# Designing a minibinder for a pyridoxamine 5'-phosphate oxidase family protein

The target is a pyridoxamine 5'-phosphate oxidase family protein from Actinomycetes, possibly a single domain of it.

Target sequence: MTADQRMEHFSEAEALALVGTVPFGRIVFSRFALPAVHVVNFKLDGRDIVFRTRKGSMFAAGVADTVVAFEVDRIDERARTGWTVTFLGRAKLVTDPAEKERLAGLGIDTWAPGERNYFIKITTQTVVGRRIPHADDDTDHGKDGKDGNDGEGGN

Starting binder: MDEIRDFLEGLEESRRALRRIIREARLDDERWFRRLDREFDEIVREGEELLAEIAEVEDDEEFHRLMVELHREFSARAREIRRAVVRAARARQ

The predicted pose of the binder on its target:
């Protein structure tokens, strides 16, 4: 086990900064007693997550006033590196008109068709960020470990 | 309407999952399928009636609260059915 496998967490400030560079994430919630995951566009409002929804959707009803998870990541599959951040928090539909107007100014895109004039805000309770270890450091490993590698050891 | 479609889709996903469990566990006699369908048909009927009433509510906060209550009530009923099926499936192993 390497130190990288045990020490991949980073601070909340670093996590929020990374999350701010990505336009969509995944909300994990319960829909009629089954786990469900939806991909949504979002923005940060401080340390909270905000995304748009239709009034009256079963999605909005299923997440409202519950604790949900929200996950954001960026992974480079070829390099096998990247990061993931998971938020836990209570989700609520925003019904106050002044708050809706303020949140509309965040510029949250939507990919889905149809009007989405309402917002859900996740008031964040915890943020956990983890780095996916670099795939390799293949330039030079010193042959300390054991079999070091190749050219010299007799391996 | 979109609310009714969302409601029905979620319930049908749950019904399909439970039917698969019944078949894989060889609980597939007519009693279990009849019980499953009876329970879910009742949830559908009651849910459609409630959604039609909720659709007439003009106050946004009351509308939202009623949608949340509907979702919670029928999720609890679906969960009870799922628990009964899973328990029966385990007992057959």
């Amino acid at each position: 086990m390497t130190a990288d496998q045990r020490m991949e967490h980073f601070s909340e400030a670093e996590a929020l900064a990374l999350v701010g560079t990505v336009p969509f994430g995944r909300i994990v919630f319960s829909r009629f007693a089954l786990p469900a995951v939806h991909v949504v566009n979002f923005k940060l409002d401080g340390r909270d997550i905000v995304f748009r929804t239709r009034k009256g959707s079963m999605f909005a009803a299923g997440v409202a006033d519950t604790v949900v998870a929200f996950e954001v990541d960026r992974i480079d599959e070829r390099a096998r590196t990247g990061w993931t951040v998971t938020f836990l928090g209570r989700a609520k539909l925003v019904t106050d008109p002044a708050e809706k107007e303020r949140l509309a100014g965040l510029g949250i895109d939507t990919w889905a068709p149809g009007e989405r004039n309402y917002f859900i805000k996740i008031t964040t309770q915890t943020v956990v960020g983890r780095r996916i270890p670099h795939a390799d450091d293949d330039t030079d490993h010193g042959k300390d470990g054991k079999d070091g590698n190749d050219g010299e050891g007799g391996n | 309407m979109d609310e009714i479609r969302d409601f029905l889709e979620g319930l049908e996903e749950s019904r399909r999952a439970l039917r698969r469990i019944i078949r894989e566990a060889r609980l597939d006699d007519e009693r279990w399928f009849r019980r499953l369908d009876r329970e879910f048909d009742e949830i559908v009927r009651e849910g459609e009636e409630l959604l039609a009433e909720i659709a007439e509510v003009e106050d946004d906060e009351e509308f939202h609260r009623l949608m949340v209550e509907l979702h919670r009530e029928f999720s609890a009923r679906a969960r009870e059915i799922r628990r009964a099926v899973v328990r029966a499936a385990r007992a057959r192993q």

All structures and effects on binding here are computed predictions, not measurements.

## Helix 3 and the central contacts

Step 1. What does Val68Ile + Phe74Met do in the binder's helix 3?

Result: The modelled interaction gets stronger. Val68 only grazes target Ala61 and Ala64, whereas the larger isoleucine nestles against both, plausibly filling spare room. Met74 keeps the old contact with target Phe32. Neither is tested alone, and both enter the best design so far.

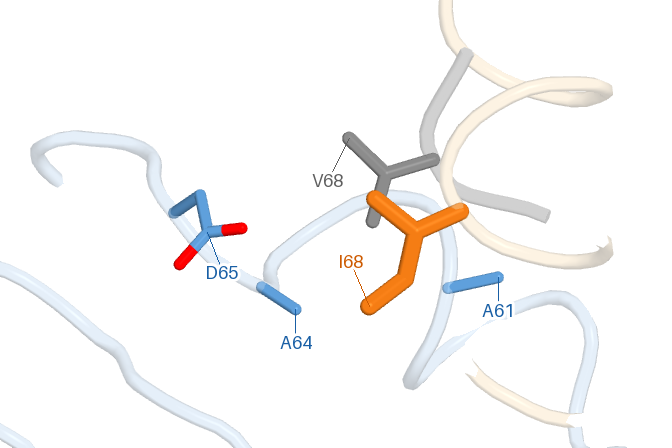
Val68Ile by target Ala61, Ala64 and Asp65, with the old side chain gray, the new one orange and target residues blue. These views use one predicted model apiece and draw its polar contacts as dashes; the discussion ignores those that don't recur across predictions.

Step 2. How does Leu11Gln + Leu51Arg + His71Tyr + Ser75Asn, spanning all three helices, compare?

Result: It is a large predicted loss, with no reliable placement on the target. Leu11 and Leu51 previously touched target Phe32 and Met58, respectively, and His71 and Ser75 also met Phe32. Polar replacements for the leucines may suit this greasy patch poorly, but the cause is not isolated.

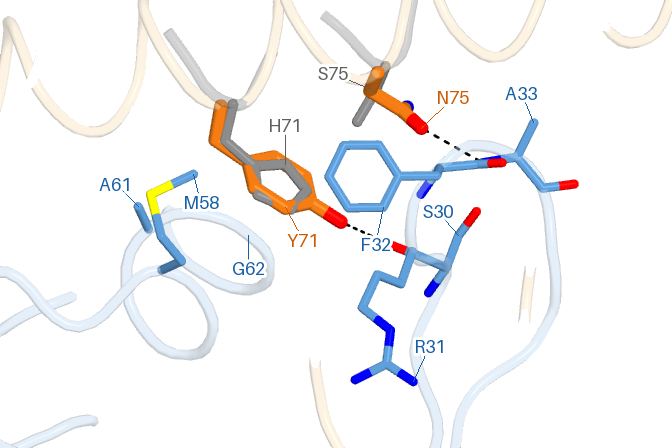
His71Tyr and Ser75Asn near target Phe32, Ala33 and Met58.

Step 3. What about Glu3Ser + Gly10Phe + His64Leu + Ser75Ile, in helices 1 and 3?

Result: This is expected to be a much weaker binder, and its position is uncertain. His64 lay against target Lys55, Leu93 and Tyr118 and hydrogen-bonded to the Gly56 backbone. A leucine side chain cannot make that bond, one possible cost among several.

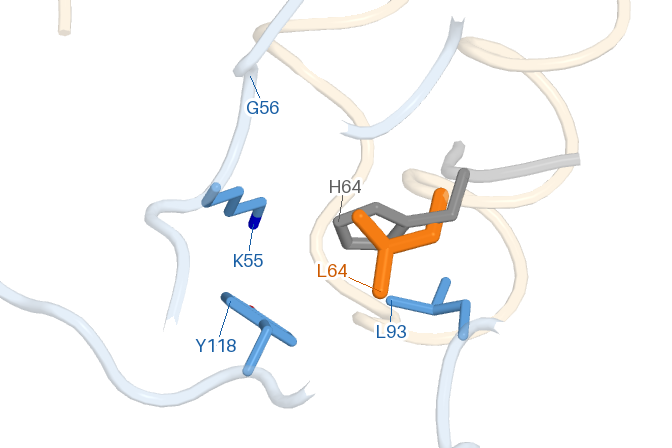
His64Leu among target Lys55, Gly56, Leu93 and Tyr118.

Step 4. Does Phe40Tyr + Phe63Lys + His71Ala + Arg79Glu help in helices 2 and 3?

Result: It is predicted to be severely damaging. Position 40 has no lasting target contact either way. The other three lose theirs: Phe63 with target Lys55 and Gly56, His71 with Phe32, Met58, Ala61 and Gly62, and Arg79 with Ala33. Alanine is probably too small to replace the central ring.

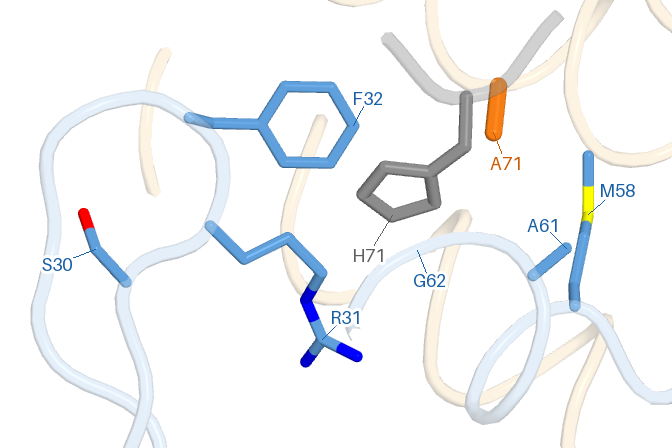
His71Ala facing target Phe32, Met58, Ala61 and Gly62.

## Helix 1 and the edges of the site

Step 5. How does Asp2Glu + Leu51Lys fare in helices 1 and 2?

Result: The modelled interaction gets weaker. Glu2 reaches farther than aspartate, forming salt bridges with target Arg54 and Arg116. However, Lys51 only brushes target Met58, where leucine sat snugly, and binder Asp6 loses its contacts with Arg54 and Met58. The new charge pairs apparently do not compensate.

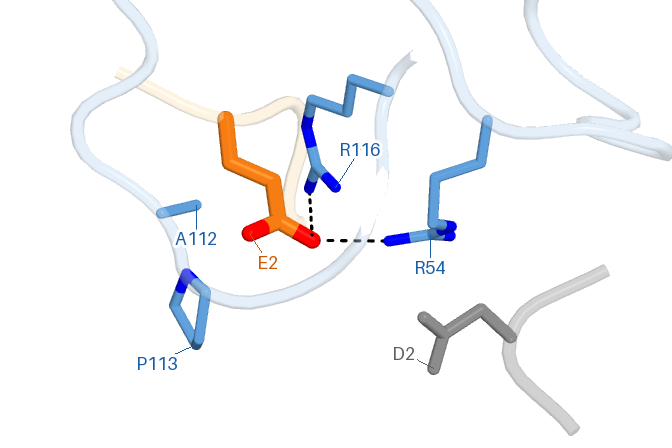
Asp2Glu near target Arg54 and Arg116, with the old binder laid onto the new pose.

Step 6. What follows from Glu13Ala + His71Tyr, in helices 1 and 3?

Result: The pair is predicted to be deleterious. Tyr71 keeps histidine's partners, while Ala13 gives up a salt bridge to target Arg31 and only skims Leu34. Binder Leu51 and Met74 also lose contact with the target. No single loss is clearly responsible.

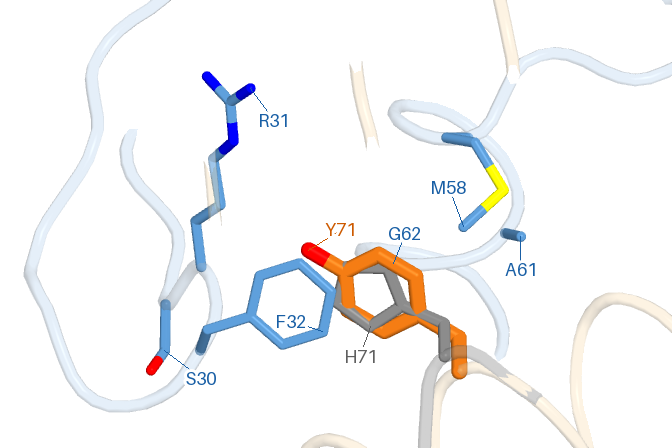
His71Tyr beside target Phe32, Met58, Ala61 and Gly62.

Step 7. What happens with Asp60Phe + Ser75Ile, both in helix 3?

Result: This is a large predicted loss, leaving the binding position unresolved. Phenylalanine cannot reproduce Asp60's salt bridge to target Lys55 or its hydrogen bond to Tyr118. Ile75, also present in step 3, may crowd target Phe32, where serine fitted.

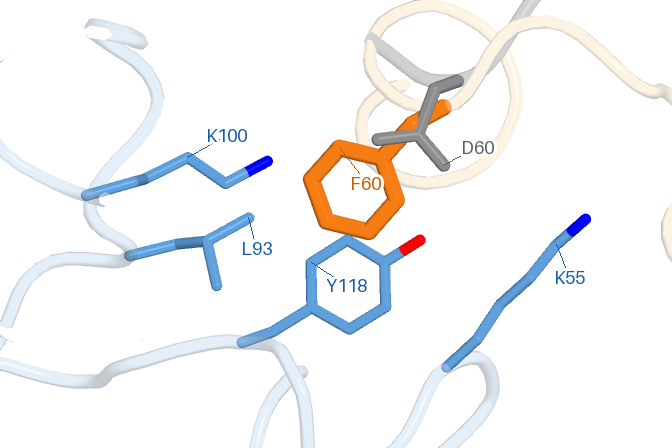
Asp60Phe near target Lys55 and Tyr118.

Step 8. How about Leu11Asn + Ser14Arg + Ala17Val in helix 1, with the reversion Ile68Val?

Result: The combination is predicted to be highly deleterious, and no dependable complex emerges. Leu11, Ser14 and Ala17 lined target Phe32 and Leu34, with Ser14 hydrogen-bonding to the Phe32 backbone. Larger residues at 14 and 17 may not fit, while Asn11 and Val68 offer less nonpolar surface.

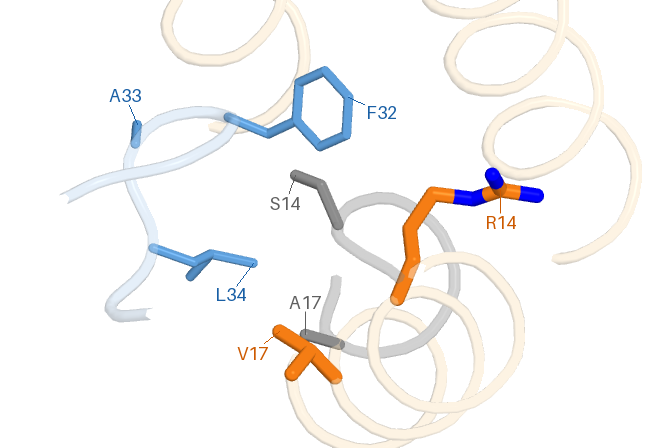
Ser14Arg and Ala17Val along target Phe32, Ala33 and Leu34.

Step 9. What does Gly10Phe + Ser75Asn bring to helices 1 and 3?

Result: It is expected to be a far weaker binder. Phe10 presses against target Arg31, Phe32 and Met58, where glycine made little contact, and Asn75 adds hydrogen bonds to the Phe32 and Ala33 backbone. Yet binder Ala17 and Leu51 lose their contacts, so the added ring may wedge the partners apart.

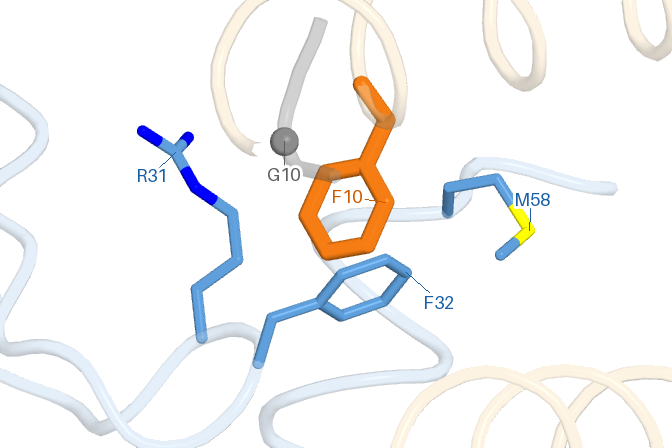
Gly10Phe by target Arg31, Phe32 and Met58.

## From the Lys55 loop to the Phe32 loop

Step 10. What is the effect of Asp60Gly + Phe63Glu, early in helix 3?

Result: It is predicted to be neutral, and is not kept. Gly60 gives up the bonds to target Lys55 and Tyr118, but Glu63 takes over the Lys55 salt bridge and still touches Gly56. The acidic partner seems able to move by one helical turn.

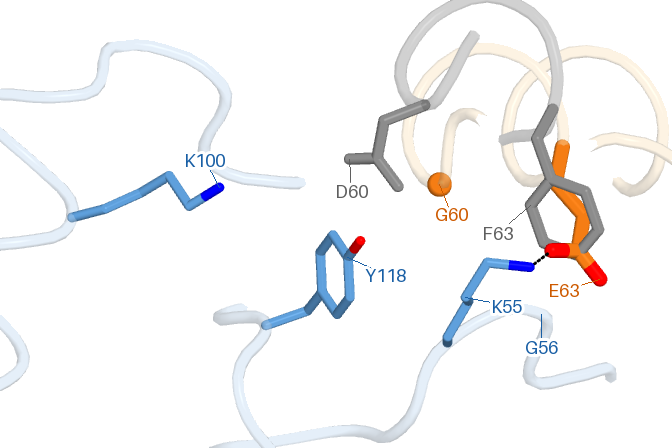
Phe63Glu and Asp60Gly near target Lys55, Gly56 and Tyr118.

Step 11. And Met67Leu + His71Lys, in the middle of helix 3?

Result: The modelled interaction gets much weaker, with no trustworthy docking. Met67 previously touched target Gly56, and His71 sat among Phe32, Met58, Ala61 and Gly62. A flexible, charged lysine probably suits that mostly nonpolar site poorly, though Leu67 may contribute.

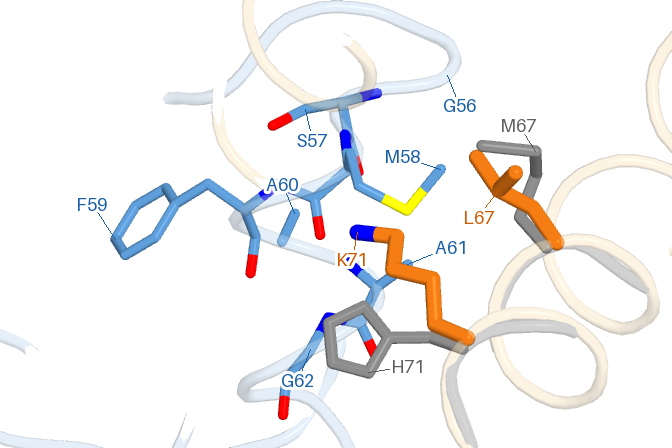
His71Lys and Met67Leu near target Gly56, Met58 and Ala61, with the variant laid onto the earlier design's pose.

Step 12. How does Arg5Glu + His71Tyr + Ser75Asn + Arg79Glu perform, in helices 1 and 3?

Result: It is a predicted gain, and all four enter the best design so far. Tyr71 retains the central contacts, and Asn75 hydrogen-bonds to the backbone of target Phe32 and Ala33. Glu79 stays against Ala33 and adds a hydrogen bond to Ser30. Position 5 has no lasting contact before or after. The three helix 3 substitutions all appeared in earlier predicted losses, so their value seems to depend on their companions.

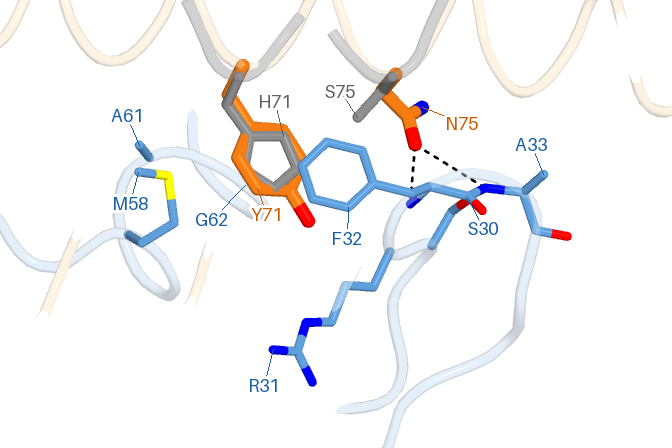
His71Tyr and Ser75Asn around target Ser30, Phe32, Ala33 and Met58.

Step 13. What comes of Ala17Leu + Met67Tyr, in helices 1 and 3?

Result: The pair is predicted to be damaging. Leu17 touches target Leu34, as alanine did. Tyr67 keeps methionine's contact with Met58, reaches Ala61 and hydrogen-bonds to the Gly56 backbone, but binder His64 loses its own bond there. The bulkier residue may simply displace a useful interaction.

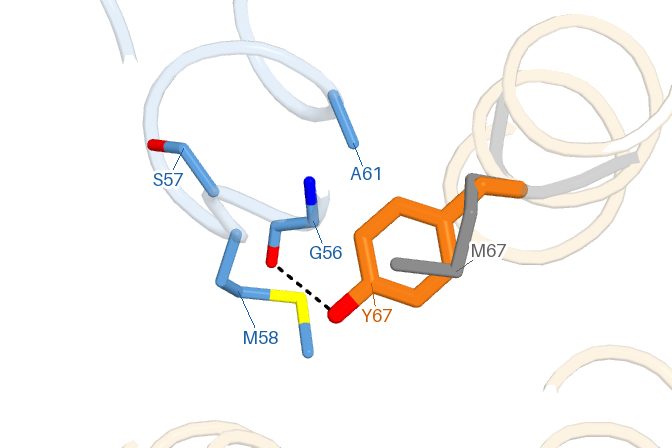
Met67Tyr near target Gly56, Met58 and Ala61.

Step 14. How does Asp2Phe + Asp60Glu compare, near the starts of helices 1 and 3?

Result: This is expected to be a weaker binder. Phe2 loses aspartate's faint contact with target Arg54. Glu60 keeps the hydrogen bond to Tyr118 but drops the Lys55 salt bridge, perhaps because it is too long. Binder Asp6 and Leu51 also lose contact with target Met58.

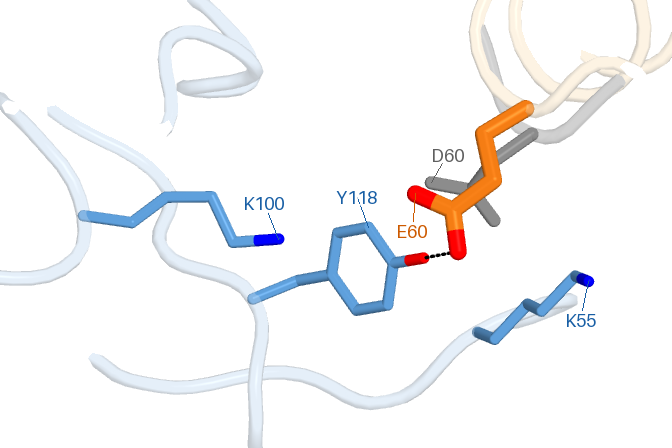
Asp60Glu near target Lys55 and Tyr118.

Step 15. What does Phe7Tyr + Glu13Leu do in helix 1?

Result: It is predicted to be beneficial, and both are kept. Tyr7 preserves the aromatic contact with target Phe32 and Met58, while binder Glu3 gains contacts along Gly56 to Met58, including a backbone hydrogen bond. Leu13 surrenders the Arg31 salt bridge and only grazes Arg31 and Leu34, so that bridge appears dispensable. The substituted residues' own contacts do not explain the gain.

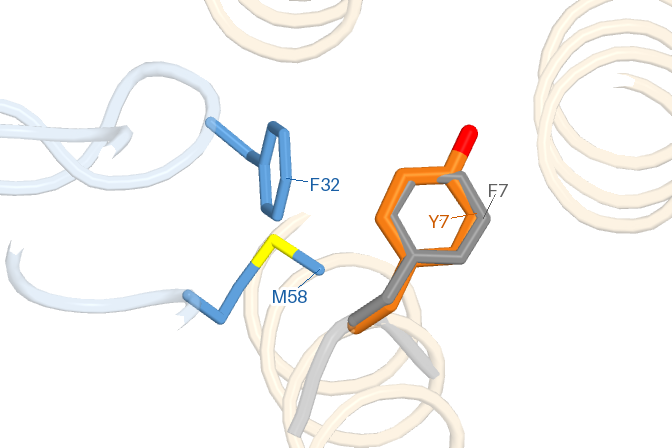
Phe7Tyr beside target Phe32 and Met58.

## The whole interface

The best design overall comes from step 15 and carries Arg5Glu + Phe7Tyr + Glu13Leu + Val68Ile + His71Tyr + Phe74Met + Ser75Asn + Arg79Glu. It is expected to be a much stronger binder than the start, with a confidently modelled interface.

Final binder: MDEIEDYLEGLELSRRALRRIIREARLDDERWFRRLDREFDEIVREGEELLAEIAEVEDDEEFHRLMIELYREMNARAEEIRRAVVRAARARQ

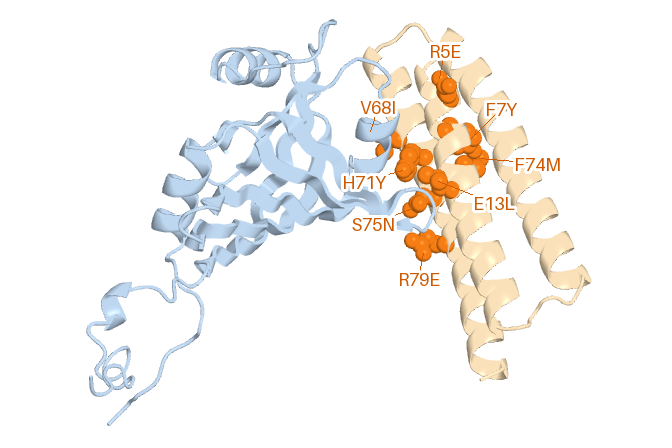
The final complex, with the target pale blue, the binder pale orange and side chains that differ from the start as orange spheres.

Although no substitution is tested alone, the predictions favor covering target Phe32 and Met58 with rings at binder positions 7 and 71, leucines at 11 and 51, and methionine at 67. Isoleucine at 68 suits target Ala61 and Ala64.

Around that core, they favor polar partners: Asn75 and Glu79 for target Ser30 to Ala33, Ser14 for the Phe32 backbone, and His64 for the Gly56 backbone. Acids suit the basic rim, with binder Glu3, Asp6 and Glu9 facing target Arg54 and Arg31, and Asp60 or Glu63 facing Lys55.

The predictions argue against bulk at binder positions 10, 14 and 17, polar residues at 11 and 51, alanine or lysine at 71, tyrosine at 67 and isoleucine at 75. They also disfavor gaining a new contact at the expense of established ones.